# Editing a nanobody against a Pediococcus cold-shock protein

The target was a cold-shock DNA-binding domain protein from Pediococcus.

Target sequence: MGNLETGTVTSFDKTKGYGFIELDNGEKAFVHYSAVQSDDFKTLDENEVVQLMVAEGPKGLVAVKVFRKGEQD

Starting nanobody, numbered sequentially along the chain: QVQLQESGGGLVQAGGSLRLSCAASGSTFSSNDYGWYRQAPGKEREFVAAILSGGVAFYADSVKGRFTISRDNAKNTVYLQMNSLKPEDTAVYYCAVRIPASGGIIYWGQGTQVTVSS

Computed backbone of the complex, before any changes:
């Protein structure tokens, strides 16, 4: 499986559908809602802890897949 | 506590249109995210569409281009405009609310039946 990182959502603008996640190592990654691996609401909440896969994009790190941690069945 | 009441379901011929409404009460409407799900007999409930508090909307692939979700914050109401209906759209349609202030808990309405005949 790919390299999963852990990060905290620092912002998510529900008007534009994007935001930023700060990785545990202090790096910031851009996240668009389409990267959220959810079958329902593709959104993130400020201060939410997530797992993510990142890649280098033209403007820095980009979250390519984001898995929301906390929904317990 | 949030209460959701769906309306607008019914029987419609294939190719036709329906508009579903979901009236929300008991919570601050403008800060919540809303969506529509559906469940056909013998199938799992599936996601149809969602609209975030800021207005970003997204859709399941099976309905994209035919359905439009919208919200009217002044009326505390969410709508699902369904065009070009097909028999496979037949299902009970449920309004749902996601409440960020409550950790993203999702509540469901009672559902409204949509039946599309050929």
């Amino acid at each position: 499986m790919g390299n999963l990182e852990t990060g905290t959502v620092t912002s998510f603008d529900k008007t534009k559908g994007y935001g930023f996640i700060e990785l545990d190592n202090g790096e910031k990654a851009f996240v668009h809602y389409s990267a959220v691996q959810s079958d329902d609401f593709k959104t993130l909440d400020e201060n939410e802890v997530v797992q993510l896969m990142v890649a280098e994009g033209p403007k820095g790190l980009v979250a390519v897949k984001v898995f929301r941690k906390g929904e317990q069945d | 506590q949030v209460q959701l009441q769906e309306s607008g379901g019914g029987l419609v011929q294939a190719g036709g249109s329906l508009r579903l409404s979901c009236a929300a009460s008991g919570s601050t409407f403008s800060s919540n995210d809303y969506g529509w799900y559906r469940q056909a007999p013998g199938k799992e409930r599936e996601f149809v569409a969602a609209i975030l508090s800021g207005g970003v909307a997204f859709y399941a692939d099976s309905v994209k281009g035919r359905f439009t979700i919208s919200r009217d914050n002044a009326k505390n109401t969410v709508y699902l405009q369904m065009n070009s209906l097909k028999p496979e759209d037949t299902a009970v349609y449920y309004c749902a609310v996601r409440i960020p202030a409550s950790g993203g808990i999702i509540y469901w309405g009672q559902g409204t039946q949509v039946t599309v005949s050929s």

All structures and outcomes here were computed rather than measured, with each effect judged by comparing predicted interfaces.

## Trial 1: S53R/G104K

S53R/G104K made the modelled interaction weaker than that of the starting design. The edits put long, positively charged side chains into the binder's CDR2 and CDR3 loops. Neither design had a reliable predicted pose, so the drop could not be traced to any contact.

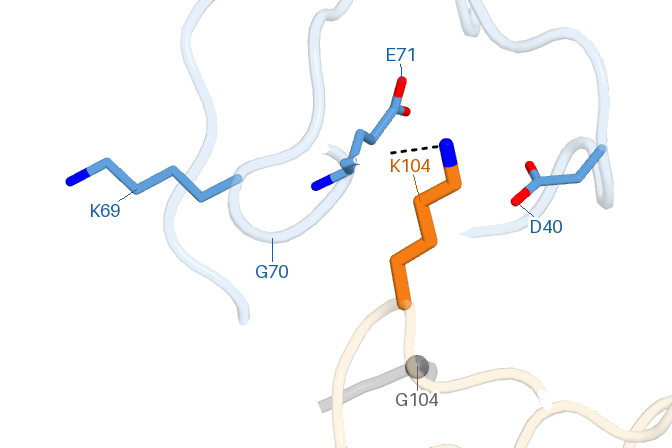
G104K near target Asp40, Lys69, Gly70 and Glu71, with the old binder laid onto the new pose, the old side chain in gray, the new one in orange and target residues in blue. Each close-up shows one of several predicted models, with close polar atoms joined by dashes; a bond that most other predictions lack is treated as absent in the text.

## Trial 2: G54V/V56I

With G54V/V56I, the modelled interaction weakened. Both edits added hydrophobic bulk to CDR2, but the binder's placement remained too uncertain to say what they touched.

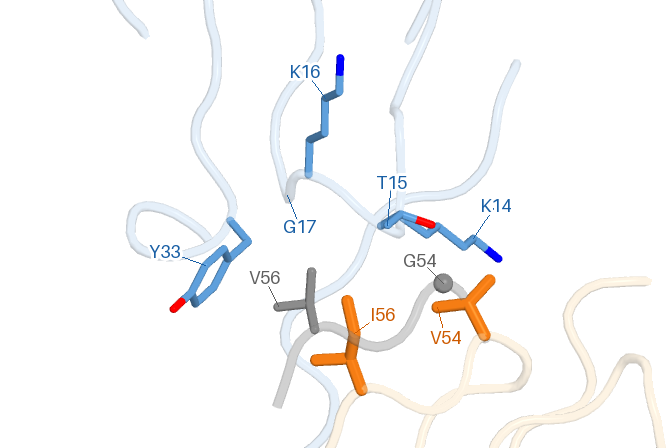
G54V/V56I with target Lys14, Thr15, Lys16, Gly17 and Tyr33.

## Trial 3: D33S

D33S gave a weaker modelled interaction. It replaced a negative charge in CDR1 with a small hydroxyl group. Without a trustworthy pose on either side of the comparison, the cause stayed unclear.

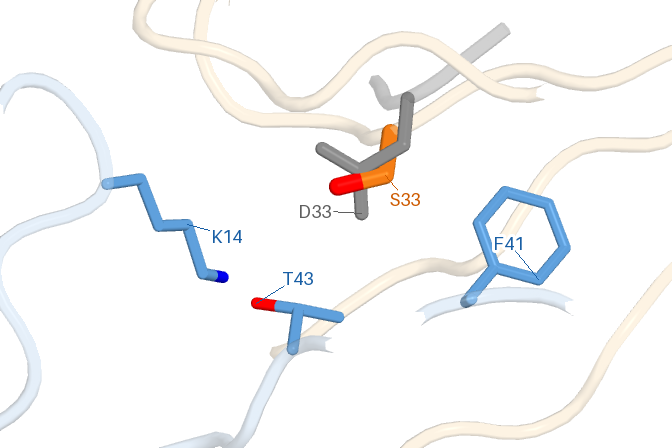
D33S with target Lys14, Phe41 and Thr43.

## Trial 4: L52R/V56P

The modelled interaction got weaker with L52R/V56P. These CDR2 edits exchanged hydrophobic side chains for a charged arginine and a backbone-constraining proline. No dependable pose emerged, and the starting design remained the current lead.

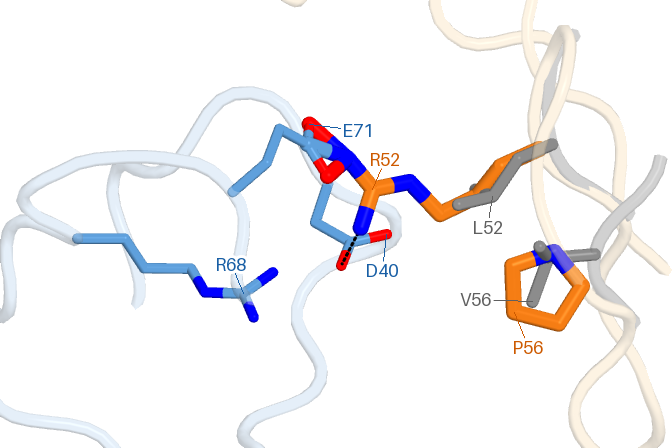
L52R/V56P near target Asp40, Arg68 and Glu71, with the old binder laid onto the new pose.

## Trial 5: V56F

V56F made the modelled interaction much stronger and became the current lead. The binder now settled into a well-defined pose. Its Phe56, in CDR2, lay against the target's Thr15, Lys16 and Gly17 and against Tyr33 on a target helix. It also formed a backbone-to-backbone hydrogen bond with target Lys14.

A broad, flat ring can cover loop backbone and meet another aromatic ring in a way that short, branched valine cannot. That fit probably anchored CDR2.

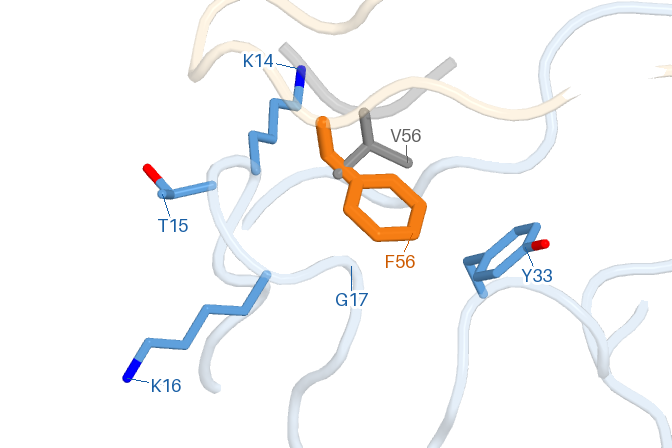
V56F with target Lys14, Thr15, Lys16, Gly17 and Tyr33.

## Trial 6: F58E/P100Y

F58E/P100Y weakened the modelled interaction. In CDR2, Phe58 had rested on target Tyr33 and Lys42. Glu58 kept those neighbours and added a hydrogen bond to the Lys42 backbone. In CDR3, Pro100 had only grazed target Lys14 and Asp45, whereas Tyr100 pressed against Asp45.

The added contacts did not translate into an improvement. Losing the ring beside target Tyr33 may have been costly, though either edit could have been responsible.

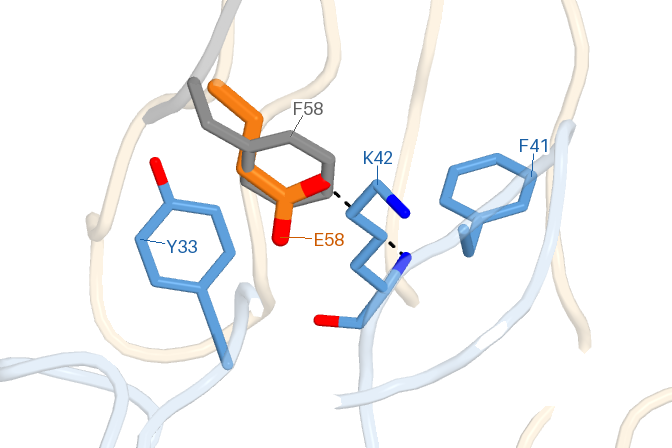
F58E with target Tyr33, Phe41 and Lys42.

## Trial 7: Y34S/F56R

Y34S/F56R left the modelled interaction far weaker. The pose was no longer well defined. The binder's Tyr34, in CDR1, had merely brushed target Phe41, while Phe56 had been closely engaged. A flexible, positive arginine seemed a poor substitute beside target Lys14 and Lys16, but shrinking Tyr34 could also have unsettled the binder.

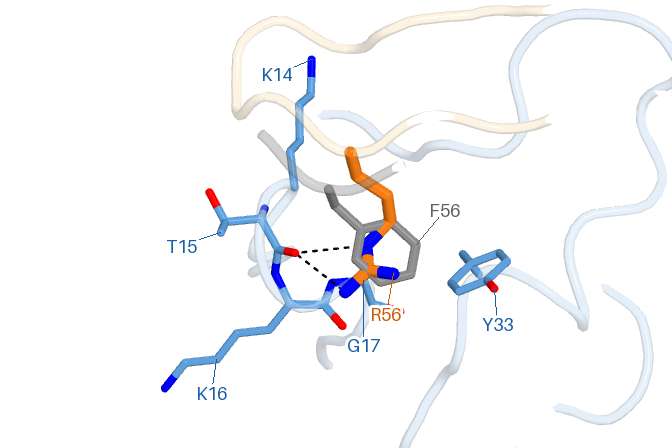
F56R with target Lys14, Thr15, Lys16, Gly17 and Tyr33.

## Trial 8: L52I/F56Y

The modelled interaction became much weaker with L52I/F56Y. Ile52, in CDR2, touched target Lys14 and Thr43 just as leucine had. Tyr56 stayed against target Gly17 and Tyr33, but left Thr15 and Lys16 for Phe12 and Lys14. It lost the backbone bond to Lys14 and instead hydrogen-bonded to Thr43 and the Lys42 backbone.

Elsewhere, the binder's Gly54 gained a backbone bond to Lys14, but its Asp33 lost a salt bridge to that lysine. The added hydroxyl may have drawn the ring into a less favorable position, although the effect of L52I could not be separated out.

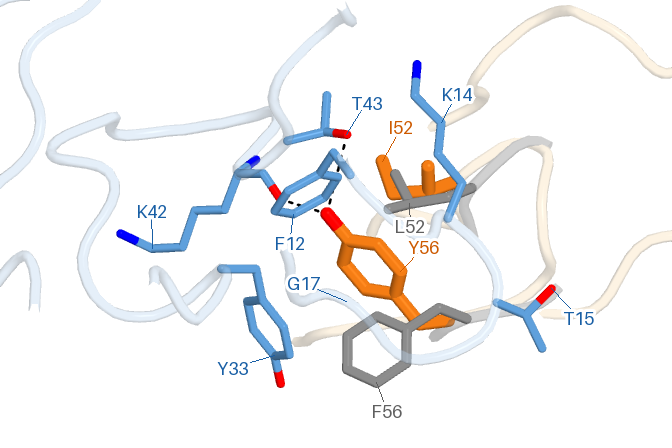
L52I/F56Y with target Phe12, Lys14, Thr15, Gly17, Tyr33, Lys42 and Thr43.

## Trial 9: F56A/I99A

After F56A/I99A, the modelled interaction was far weaker. The binder had no reliable placement. Ile99, in CDR3, had made no persistent target contact, so the likelier cause was trimming the Phe56 ring to a methyl group. A role for Ile99 in shaping its own loop remained possible.

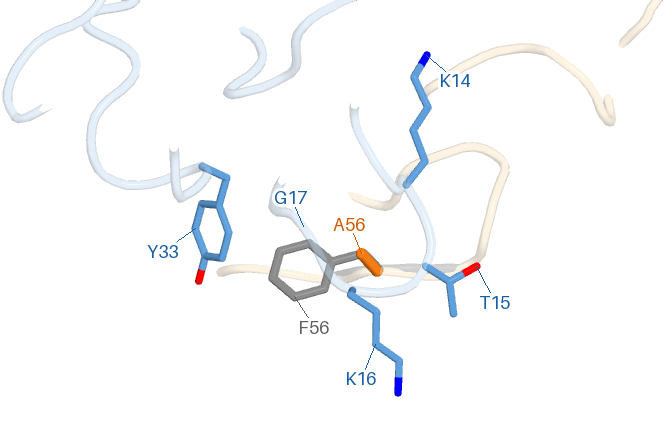
F56A with target Lys14, Thr15, Lys16, Gly17 and Tyr33.

## Trial 10: F56D

F56D sharply weakened the modelled interaction. This edit alone was enough to leave the pose uncertain. Although target Lys14 and Lys16 offered positive charge nearby, a small carboxylate did not replace the ring. The site appeared to favor nonpolar coverage over charge pairing.

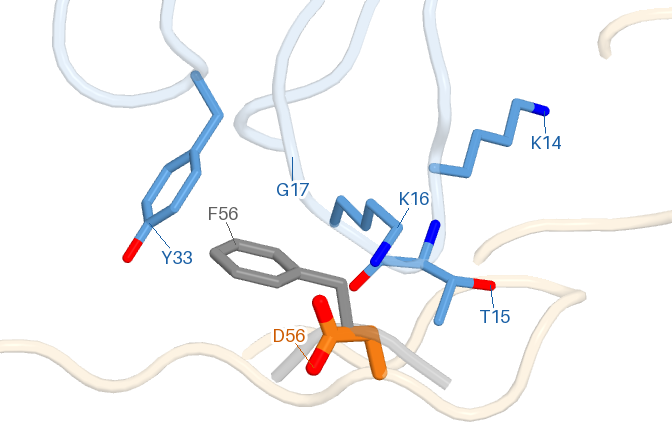
F56D with target Lys14, Thr15, Lys16, Gly17 and Tyr33.

## Trial 11: F58Y/R98H

F58Y/R98H left the modelled interaction about the same, and the current lead stayed in place. Tyr58 preserved the packing on target Tyr33 and Lys42 and added a hydrogen bond to the Lys42 backbone.

In CDR3, Arg98 had touched target Phe41 and Thr43 and formed a salt bridge with Asp45, while sitting near the like charges of Lys14 and Arg68. His98 kept Phe41 and hydrogen-bonded to Arg68, giving up the Thr43 contact, the salt bridge and the charge crowding. Gains and losses may have cancelled.

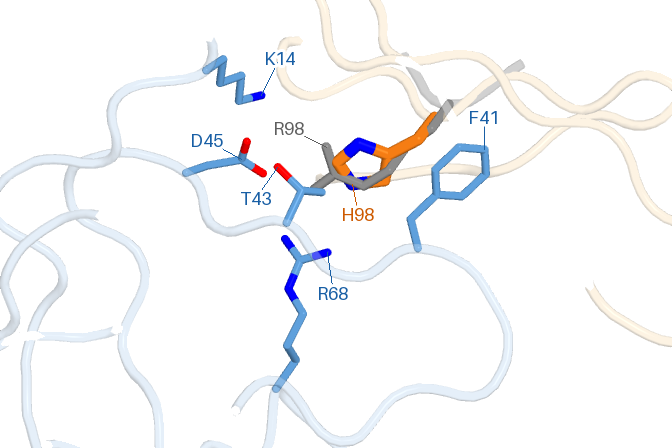
R98H with target Lys14, Phe41, Thr43, Asp45 and Arg68.

## Trial 12: F56I/I105E

A weaker modelled interaction followed F56I/I105E. Ile56 touched target Lys14, Thr15 and Tyr33, but lost Lys16, Gly17 and the backbone bond to Lys14. The binder's Gly54 also lost its bond to Thr15. Position 105, in CDR3, had no lasting target contact in either form.

Isoleucine seemed to supply enough nonpolar surface to hold a pose here while covering the loop less well than phenylalanine. The new charge at 105 might also have mattered.

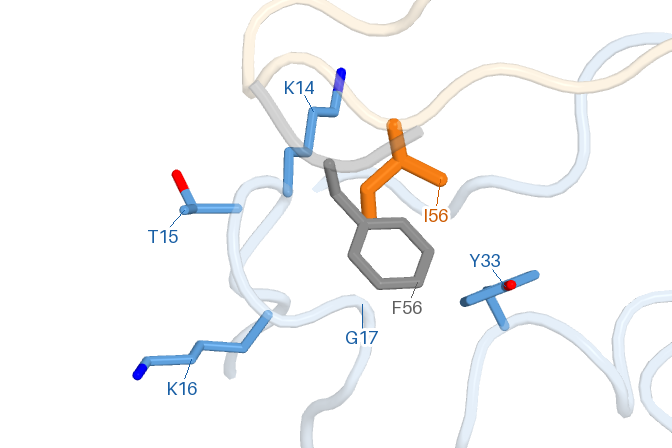
F56I with target Lys14, Thr15, Lys16, Gly17 and Tyr33.

## Trial 13: D33Y/L52V

D33Y/L52V made the modelled interaction much weaker. No clear pose survived. The binder's Asp33 had formed a salt bridge with target Lys14 and touched Phe41, while Leu52 had rested on Lys14 and Thr43. Removing the acid and shortening the leucine plausibly undermined the hold on that lysine, though their shares were unknown.

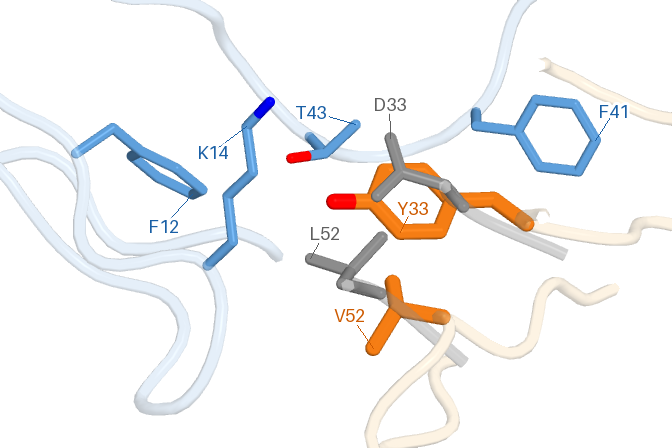
D33Y/L52V with target Phe12, Lys14, Phe41 and Thr43.

## Trial 14: L52I/G54P

With L52I/G54P, the modelled interaction got far weaker. The binder's position became uncertain. Leu52 had contacted target Lys14 and Thr43, and the Gly54 backbone had hydrogen-bonded to Thr15. Proline restricts the backbone and lacks an amide hydrogen, so it may have distorted CDR2. However, L52I had also featured in the large drop in trial 8 and could not be cleared.

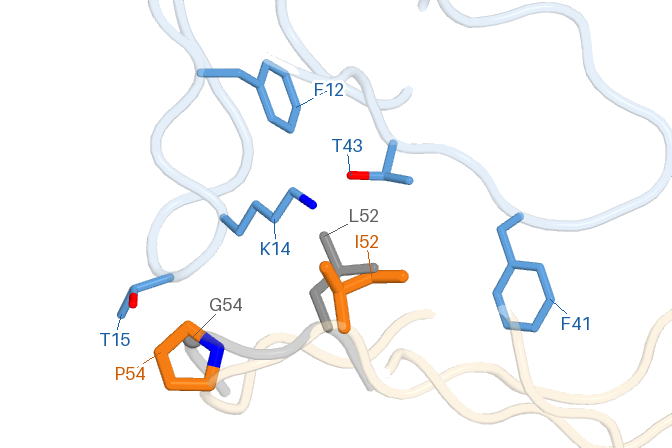
L52I/G54P with target Phe12, Lys14, Thr15, Phe41 and Thr43.

## Trial 15: Y34H/G35Y

Y34H/G35Y greatly weakened the modelled interaction. Both original CDR1 residues had sat at the fringe of target Phe41. His34 made no consistent contact, while Tyr35 packed directly against that ring.

Meanwhile, the binder's Asp33 and Ala50 lost Phe41, and Leu52 lost Thr43. A new salt bridge from binder Arg98 to target Glu71 did not compensate. The tyrosine may have filled space that Phe41 needed to nestle into the binder.

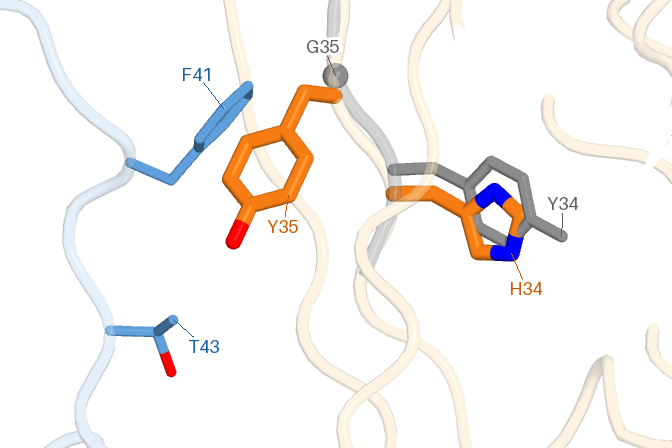
Y34H/G35Y with target Phe41 and Thr43.

## Trial 16: G54S

The modelled interaction was much weaker with G54S. Even this small side chain, replacing the CDR2 glycine whose backbone bonded to target Thr15, left no dependable pose. Glycine may have allowed a bend or a close approach that other residues could not. That would fit the losses with valine and proline, though those came with other edits.

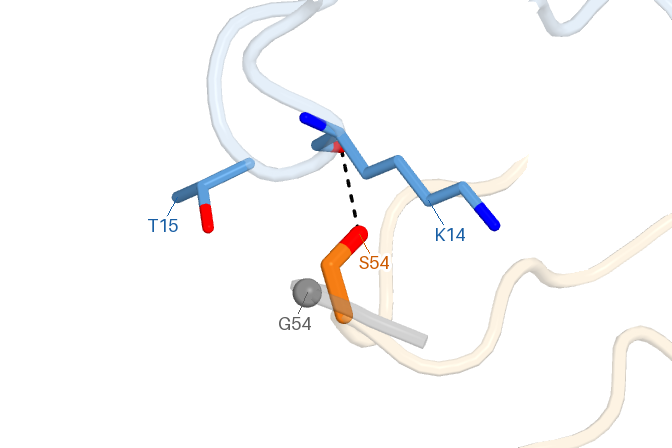
G54S with target Lys14 and Thr15.

## Trial 17: S102E/I105R

S102E/I105R strengthened the modelled interaction and was carried forward in the current lead. Neither CDR3 position touched the target steadily, before or after. Elsewhere, the binder's framework Tyr37 lost its hydrogen bond to the target's Asp40 backbone, and binder Asp33 came near the like charge of target Asp45. These contacts did not explain the gain, which may have arisen indirectly through the shape of CDR3.

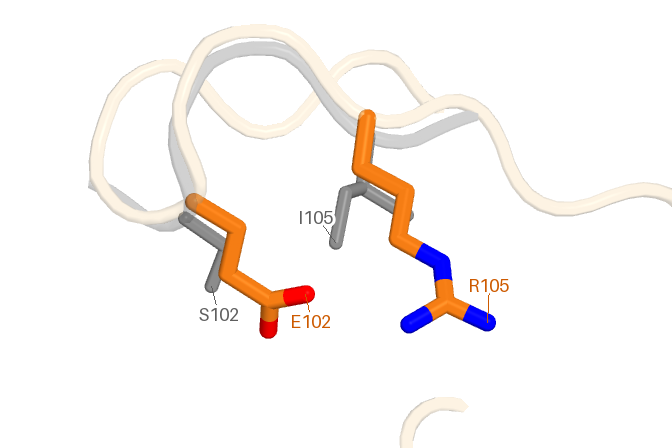
S102E/I105R, with no target residue close enough to be drawn.

## Trial 18: D33E/F58Y

The modelled interaction got stronger with D33E/F58Y, and both edits joined the current lead. The binder's Glu33 kept the salt bridge to target Lys14 and the contact with Phe41. It also packed against and hydrogen-bonded to Thr43, and the close approach to negative Asp45 disappeared. The longer side chain probably placed its charge better.

Tyr58 stayed on target Tyr33 and Lys42, lost a contact with Phe41 and hydrogen-bonded to the Lys42 backbone. Binder Tyr37 regained its bond to Asp40, while Gly55 lost a backbone bond to Lys14. Neither edit was tested alone, so the credit belonged to the pair.

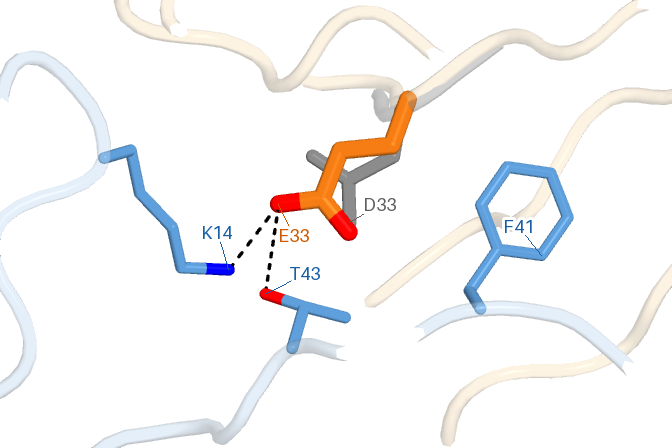
D33E with target Lys14, Phe41 and Thr43.

## Trial 19: T28N

T28N left the modelled interaction essentially unchanged and was not kept. Neither polar side chain at this CDR1 position made lasting contact with the target. A backbone bond between binder Gly54 and target Lys14 disappeared without an evident penalty.

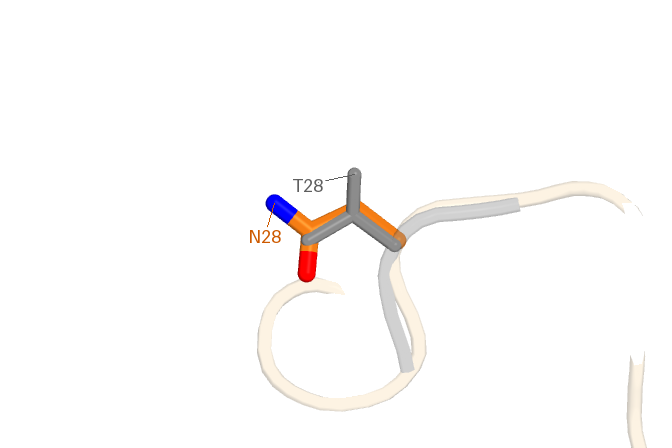
T28N, with no target residue close enough to be drawn.

## The final design

The best design came from trial 18 and carried D33E/V56F/F58Y/S102E/I105R. Its modelled interaction was much stronger than the starting design's, and its interface was confidently predicted.

Final sequence: QVQLQESGGGLVQAGGSLRLSCAASGSTFSSNEYGWYRQAPGKEREFVAAILSGGFAYYADSVKGRFTISRDNAKNTVYLQMNSLKPEDTAVYYCAVRIPAEGGRIYWGQGTQVTVSS

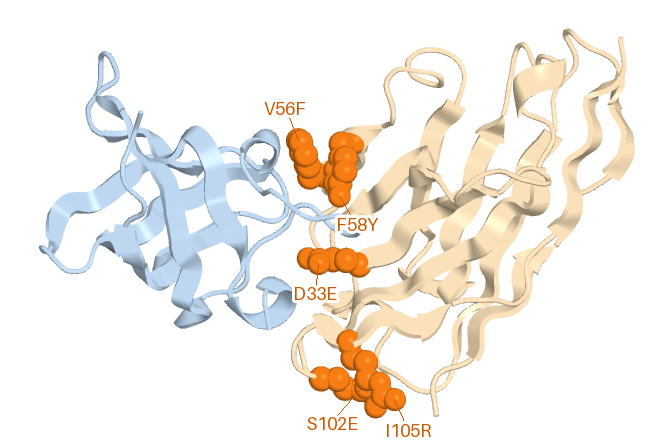
The whole final complex, with the target in pale blue, the binder in pale orange and the side chains that differ from the start as orange spheres.

## What this target wants from a binder

The predictions favored a CDR2 fitted closely to the target's Lys14 to Gly17 stretch and Tyr33. The clearest preference was phenylalanine at binder position 56, as every design with a smaller, charged or hydroxyl-bearing residue there fared worse. Glycine was favored at 54, where the backbone bonded to target Lys14 and Thr15. Leucine at 52 covered Lys14 and Thr43, and the best design had a ring at 58, with tyrosine also bonding to the Lys42 backbone.

The models also favored an acid at binder position 33 to pair with target Lys14, with glutamate reaching Thr43 as well. Target Phe41 was surrounded by the binder's Glu33, Ala50, Ala96, Arg98 and Ile106, while binder Tyr37 and Ile106 met Asp40. Arg98 paired with target Asp45, though a design with histidine there did about as well. Glu102 and Arg105 helped as a pair for reasons the contacts did not reveal.

The predictions argued against replacing Phe56 or adding a side chain at 54. Less certainly, because those edits came in pairs, they argued against branching Leu52 nearer the backbone or crowding target Phe41 from position 35. New hydrogen bonds and salt bridges did not rescue designs that disturbed this packing.